# Reading a nanobody interface on a DUF4926 domain-containing protein

The surface this nanobody covers on its target, a DUF4926 domain-containing protein from Alphaproteobacteria, is a patch of strands edged by loops and a short helix, where aromatic and charged side chains mingle.

Target: MTERPVNEGERTATDAEGQMLREWDGVVLVRALKATAPGNCDAPPDEIPAGTRATAITLLDPERGLFDLECYLDAAGETYAFAHGVGADVRVVERIEDKKAVEI

Starting nanobody: EVQLVESGGGLVQPGRSLTLSCAASGFTVSSYHMGWYRQAPGKQRELVAAISPRGTYYADSVKGRFTISRDNAKNSIYLQMNSLRPEDTALYYCARLPGRGFFGPIVWGQGTQVTVSS

Here is the predicted structure of the unmutated complex.
Amino acid sequence: MTERPVNEGERTATDAEGQMLREWDGVVLVRALKATAPGNCDAPPDEIPAGTRATAITLLDPERGLFDLECYLDAAGETYAFAHGVGADVRVVERIEDKKAVEI
Amino acid sequence: EVQLVESGGGLVQPGRSLTLSCAASGFTVSSYHMGWYRQAPGKQRELVAAISPRGTYYADSVKGRFTISRDNAKNSIYLQMNSLRPEDTALYYCARLPGRGFFGPIVWGQGTQVTVSS
Repeated sequence: MTERPVNEGERTATDAEGQMLREWDGVVLVRALKATAPGNCDAPPDEIPAGTRATAITLLDPERGLFDLECYLDAAGETYAFAHGVGADVRVVERIEDKKAVEI
Repeated sequence: EVQLVESGGGLVQPGRSLTLSCAASGFTVSSYHMGWYRQAPGKQRELVAAISPRGTYYADSVKGRFTISRDNAKNSIYLQMNSLRPEDTALYYCARLPGRGFFGPIVWGQGTQVTVSS
């Protein structure tokens, strides 16, 4: 199995800066997105604002590059809600496999 | 105080199975992204698997062989390791990831040794 994404769904999952968007990437929203589910927030805002930190938890539609985003509504990440977004809606800032992988 | 205590490591032959456990205290595991990392001698610590309320992540090297799970009632996570290979030999760490606020430190357990040798 190659590490290179070669299918069409993987190409459409490119972030706003041309980086590959993968499940479990840490991202920042580059535009506001409509909240799709409350998470642990009883009354999430109608829109989750640009600049919000999120995790791209699940690739929902590979052909559209649509992800379920776990969006953190406070700086501590204690309150979260969900939105759907494509790669153009986000900027990848962290790969999960790179967390502490280089801090030995 | 936040604590993670791993157990279940040992010496096993290739092809055998082992289950690692991680008991958490001082926080609720379901409120965080949790994971298992491993570190072989002379190598970087690498993420093996992670779990959130809505999904799981596996490194390519362990997909299909390892399964991460969570028991909220016991405030614990587990790593079921099947079809073990010598290259799985490592110190395995339970981790609380800053996944909900991906900035911030990872909280580590002390580790449990897994040795796969014929």

Computation, not measurement, supplies every structure and decides whether a replacement strengthens, weakens or maintains binding. Residues are numbered sequentially along each chain, not by an antibody scheme.

## Mutant 1: S31N/H33Q

What happens when two CDR1 residues become amides?

Prediction: S31N/H33Q binds more strongly and becomes the current lead. S31 has no steady partner, whereas N31 hydrogen-bonds to target N40. Q33 stays against target W24 and trades histidine's bond to target E70 for bonds to target T55 and Y72. Binder S52 takes up target E70. Amides seem suited to this polar patch, though neither replacement is tested alone.

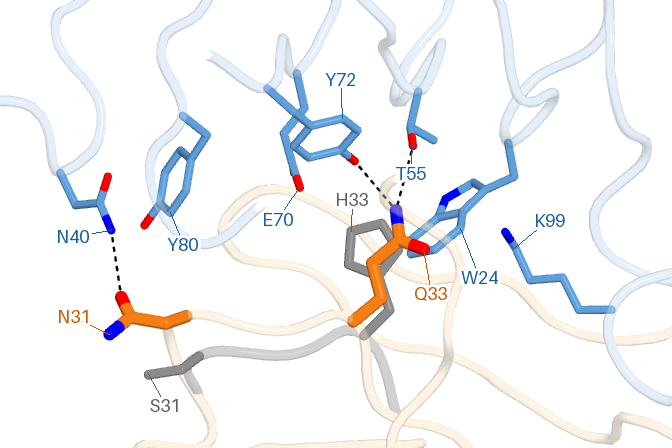
S31N/H33Q near target N40, T55 and Y72, with old side chains gray, new ones orange and target residues blue. Only one of the repeated predictions is pictured each time, with dashes for its possible hydrogen bonds; a bond that most other predictions lack is treated as absent in the text.

## Mutant 2: S52W

How does tryptophan fare in place of this CDR2 serine?

Prediction: Binding is much weaker with S52W. Serine rests on target W24 and bonds to target E70. Crowding is plausible, but the mutant cannot be placed reliably, so its contacts are unknown.

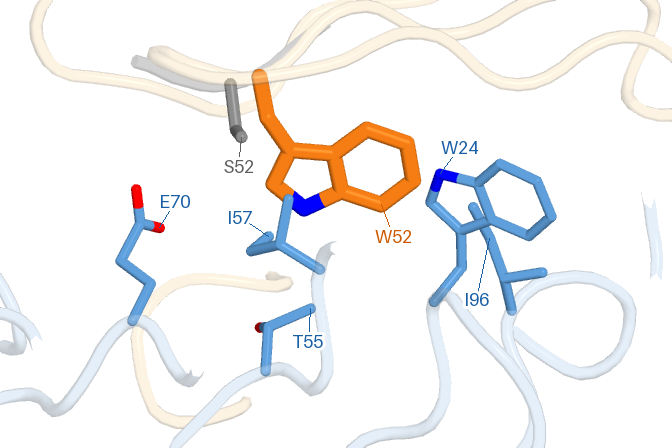
S52W with target W24, I57 and E70.

## Mutant 3: T56Q

Does a longer polar side chain matter further along CDR2?

Prediction: T56Q leaves binding about the same, and the current lead stays. Both residues bond to target W24 through backbone, which probably explains the tolerance.

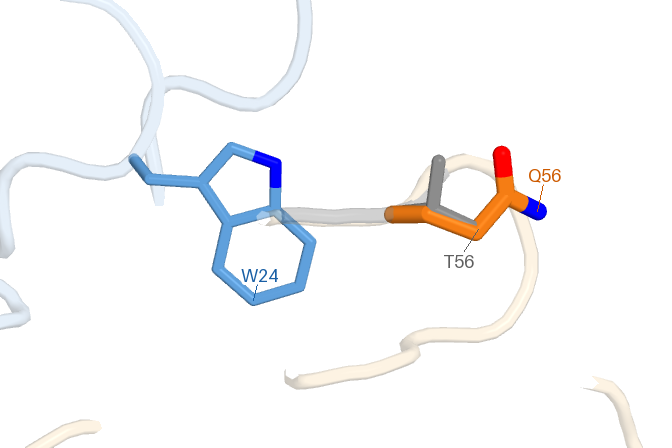
T56Q beside target W24.

## Mutant 4: G55L/I106Q

What about leucine in CDR2 with glutamine in CDR3?

Prediction: G55L/I106Q binds much more weakly. L55 presses on target W24 and I57, which glycine only grazes, and Q106 settles on target V102. Binder S52 loses its bond to target E70, suggesting that the added packing disturbs CDR2, though either replacement could be responsible.

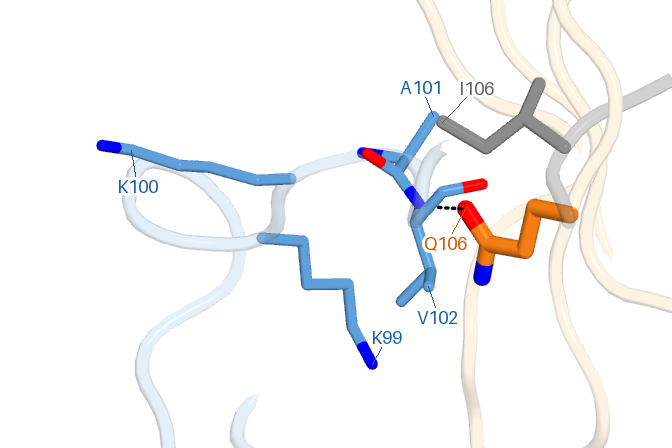
I106Q near target K99 and V102.

## Mutant 5: S52M/P53Y

What if two CDR2 neighbours grow together?

Prediction: S52M/P53Y makes binding much weaker. The original pair contacts target W24, E70 and Y80, while the mutant yields no trustworthy arrangement. There may be too little room.

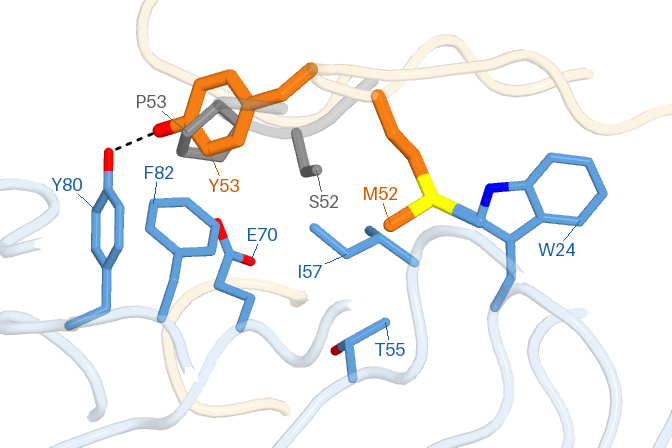
S52M/P53Y with target W24, E70 and Y80.

## Mutant 6: Q33H/P53I

What follows if histidine returns to CDR1 and isoleucine enters CDR2?

Prediction: Binding is weaker for Q33H/P53I. H33 bonds to target E70 instead of target T55 and Y72, and binder S52 loses its own bond to that glutamate. I53 meets target F82, where proline lies on target E70 and Y80. Undoing the polar network may be the cost.

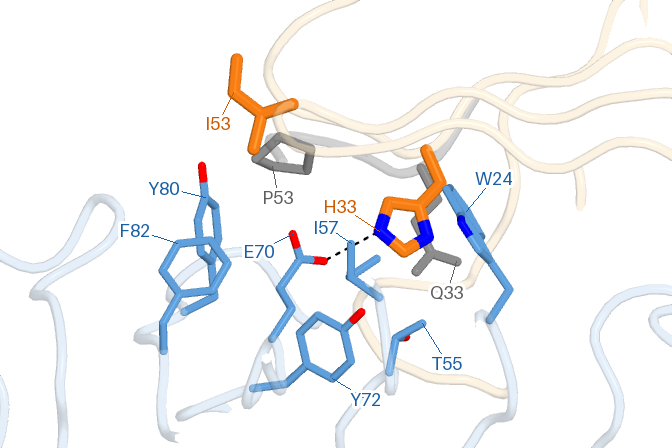
Q33H/P53I among target T55, E70, Y72 and F82.

## Mutant 7: P53L/F103S

How does leucine in CDR2 combine with serine in CDR3?

Prediction: P53L/F103S binds about equally and is not kept. L53 retains target Y80 and adds target G39 and F82, while S103 gives up phenylalanine's contacts with target A75 and A76. The bond to target E70 passes from binder S52 to binder Q33, so gains may offset losses.

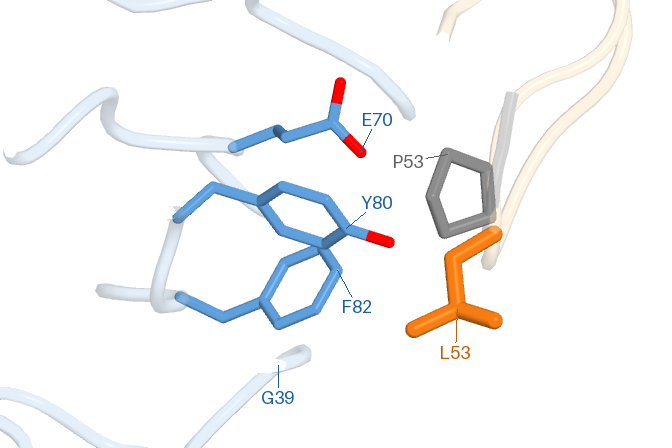
P53L near target G39, Y80 and F82.

## Mutant 8: P53A/R100D

What comes of trimming the CDR2 proline and reversing a CDR3 charge?

Prediction: Binding is stronger with P53A/R100D, now the current lead. R100 lies on target Y72 and G77; D100 keeps the tyrosine and forms a salt bridge with target R53. A53 still touches target Y80, which gains a backbone bond from binder S30. Removing a positive charge near the target arginine may help, but the two effects cannot be separated.

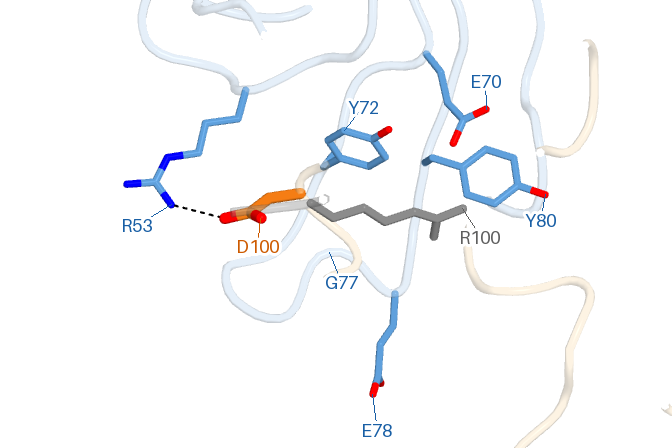
R100D with target R53, Y72 and G77.

## Mutant 9: S30T/R54G

What if CDR1 gains a methyl group and CDR2 loses its arginine?

Prediction: S30T/R54G gives weaker binding. G54 makes a backbone bond to target E70 but forfeits arginine's salt bridge to target D68 and packing on target F82. T30 only brushes target Y80, losing serine's backbone bond. Either position could account for the decline.

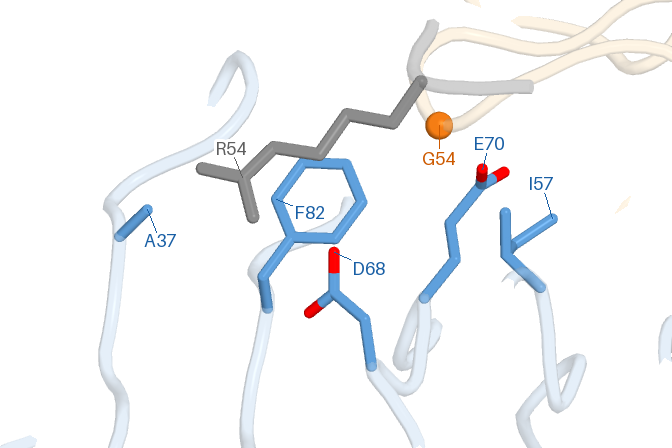
R54G near target D68, E70 and F82.

## Mutant 10: S30M/G55L

How do two hydrophobic replacements, in CDR1 and CDR2, fare?

Prediction: Binding is much weaker for S30M/G55L. M30 loses the backbone bond to target Y80. L55 fills out against target E23, W24 and I57, yet binder S52 again loses its bond to target E70. The repetition hints that leucine distorts a loop shape that glycine allows.

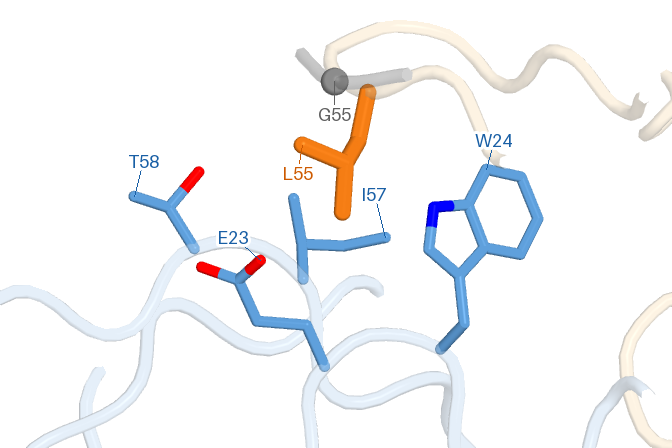
G55L beside target E23, W24 and I57.

## Mutant 11: D100G

What happens when the CDR3 aspartate loses its side chain?

Prediction: D100G binds more strongly and takes over as the current lead. The salt bridge to target R53 disappears, but G100 makes backbone bonds to target T55 and Y72. Binder P98 and G99 gain backbone bonds to target K99, and binder G101 switches from that lysine to target R53. Glycine probably lets the main chain fit closely enough to outweigh the lost charge pair.

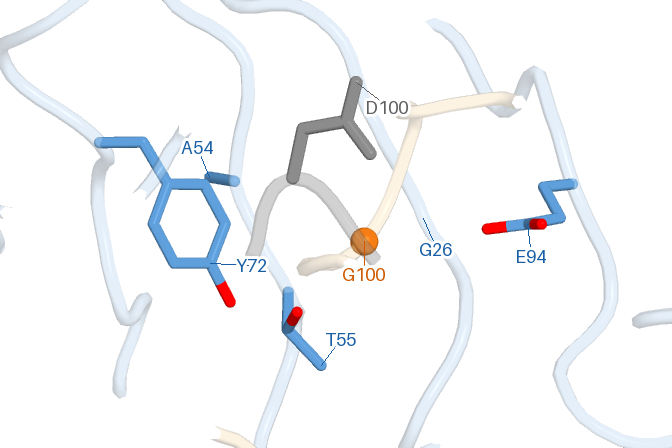
D100G near target T55 and Y72, with the old binder laid onto the new pose.

## Mutant 12: G99T

What does threonine do one position earlier in CDR3?

Prediction: G99T weakens binding. T99 rests on target Y72 in place of glycine's backbone bond to target K99. Binder G100 and G101 also lose their bonds to target T55, Y72 and R53, so the branched side chain likely alters how the loop sits.

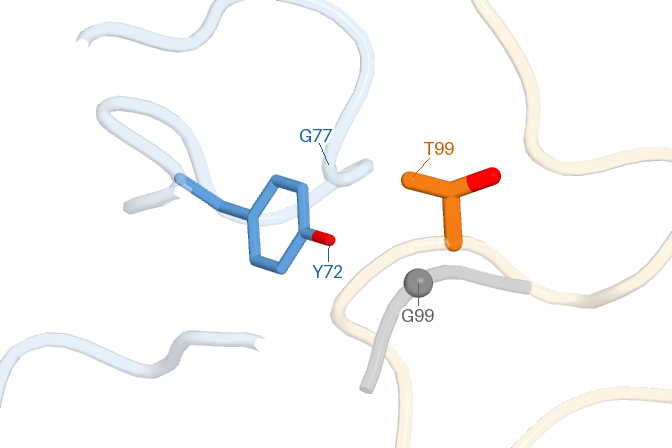
G99T with target Y72 and G77.

## Mutant 13: S52P/G104H

What about proline in CDR2 and histidine in CDR3?

Prediction: S52P/G104H binds far more weakly. P52 keeps target W24 but has no hydroxyl for target E70, although binder A53 gains a backbone bond there. H104 meets target A76, whereas glycine skims target V102. CDR3 loses backbone bonds to target K99 and T55, so both loops may be affected.

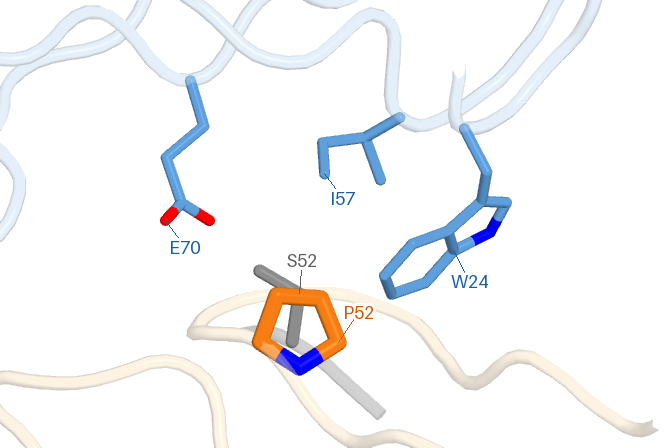
S52P near target W24 and E70.

## Mutant 14: F102N/F103L

How much do the two CDR3 phenylalanines matter?

Prediction: Binding is essentially unchanged by F102N/F103L, and the current lead stands. N102 keeps target R53 but drops contacts with target Y72, A76, G77 and K99. L103 lets go of target E94. The contacts do not explain why these losses cost so little.

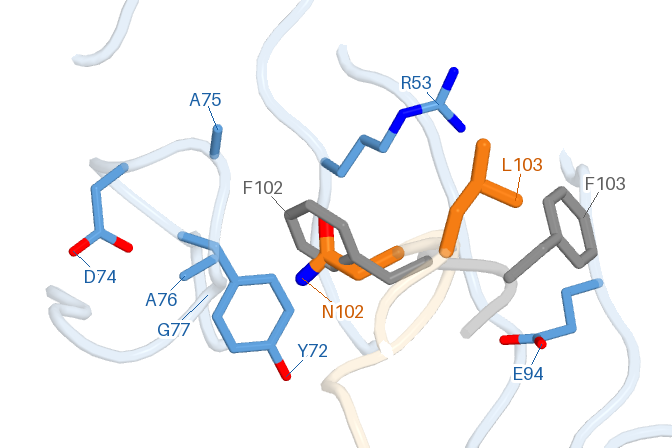
F102N/F103L among target R53, Y72, A76 and E94.

## Mutant 15: S52L/T56L

What if two CDR2 hydroxyl residues become leucines?

Prediction: Much weaker binding follows S52L/T56L. L52 touches target W24 but cannot replace serine's bond to target E70, and L56 loses the backbone bond to target W24. CDR1 also loses bonds to target Y80 and N40, suggesting that the disturbance spreads.

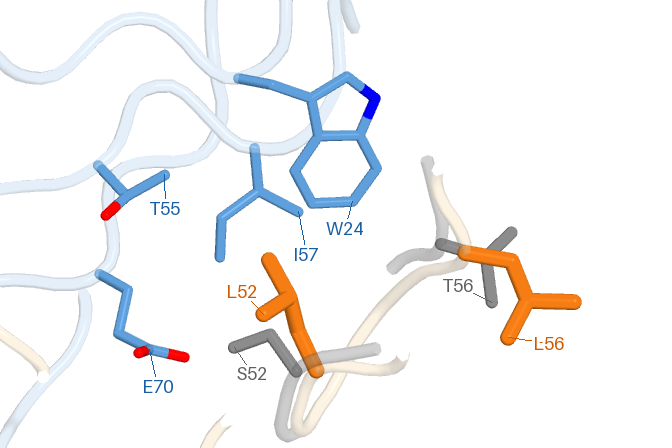
S52L/T56L with target W24, T55 and E70.

## Mutant 16: R54Y/I106F

How does the interface respond to new aromatic rings in CDR2 and CDR3?

Prediction: R54Y/I106F makes binding much weaker. Y54 preserves packing on target F82 but not the salt bridge to target D68. F106 extends isoleucine's contact with target K99 to target K100 and A101. The missing charge pair is a plausible cause, though not isolated.

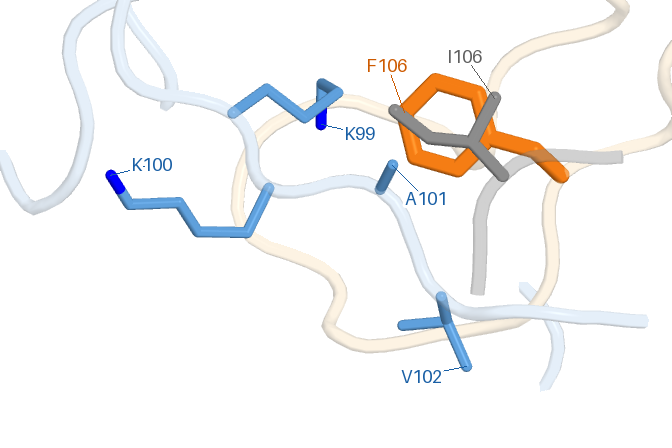
I106F beside target K99, K100 and A101.

## Mutant 17: N31H/R54W

What do histidine in CDR1 and tryptophan in CDR2 bring?

Prediction: With N31H/R54W, binding is far weaker. H31 loses asparagine's bond to target N40, and W54 lies on target F82 without pairing with target D68. Rings appear to be poor substitutes for these polar links.

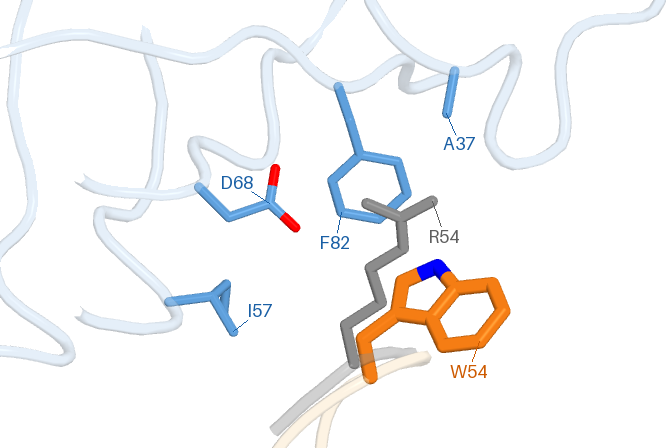
R54W near target D68 and F82.

## Mutant 18: G55P/G101P

What happens when glycines in CDR2 and CDR3 become prolines?

Prediction: G55P/G101P binds much more weakly. P55 leans on target I57, which glycine hardly reaches, and P101 trades backbone bonds to target R53 and E94 for contact with target Y72. The nanobody shifts, losing its packing on target I96. Proline's constrained ring and missing amide hydrogen probably suit one or both loops poorly.

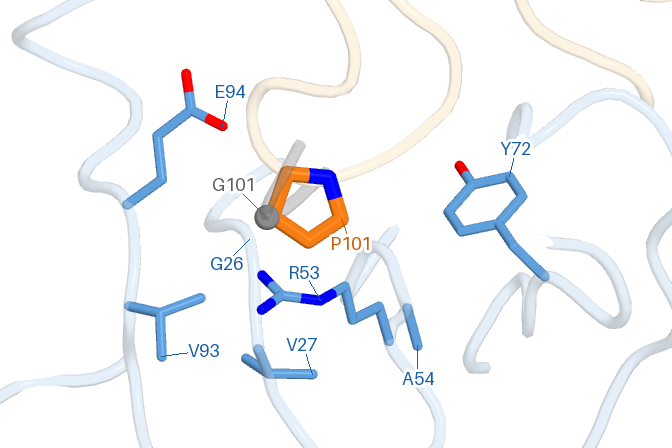
G101P with target R53, Y72 and E94.

## The best design

Mutant 11 is the best overall, carrying S31N/H33Q/P53A/R100G relative to the start. Its predicted binding is much stronger than the starting nanobody's, and its interface is modelled with confidence.

Sequence: EVQLVESGGGLVQPGRSLTLSCAASGFTVSNYQMGWYRQAPGKQRELVAAISARGTYYADSVKGRFTISRDNAKNSIYLQMNSLRPEDTALYYCARLPGGGFFGPIVWGQGTQVTVSS

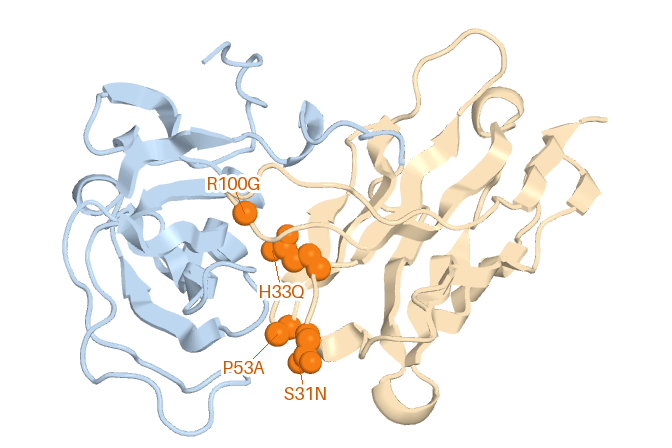
The whole final complex, with the target pale blue, the binder pale orange and side chains that differ from the start as orange spheres.

## What this target wants

In CDR1, the predictions favor the amide pair N31 and Q33, reaching target N40, T55, E70 and Y72.

In CDR2, they favor a small hydroxyl residue at 52 against target W24 and E70, arginine at 54 for target D68, and glycine at 55, with binder A50 and Y57 also covering target W24. Binder position 53 accepts alanine or leucine, and 56 accepts glutamine.

In CDR3, they favor glycines at 99 to 101, whose backbone bonds to target R53, T55, Y72, E94 and K99. The binder's rings at 102 and 103 appear replaceable.

The predictions argue against bulk or proline at binder positions 52 and 55, removing the charge at 54, and stiffening the glycine run, although much of this evidence comes from paired replacements. On this surface, extra packing seldom appears to repay a lost hydrogen bond or salt bridge.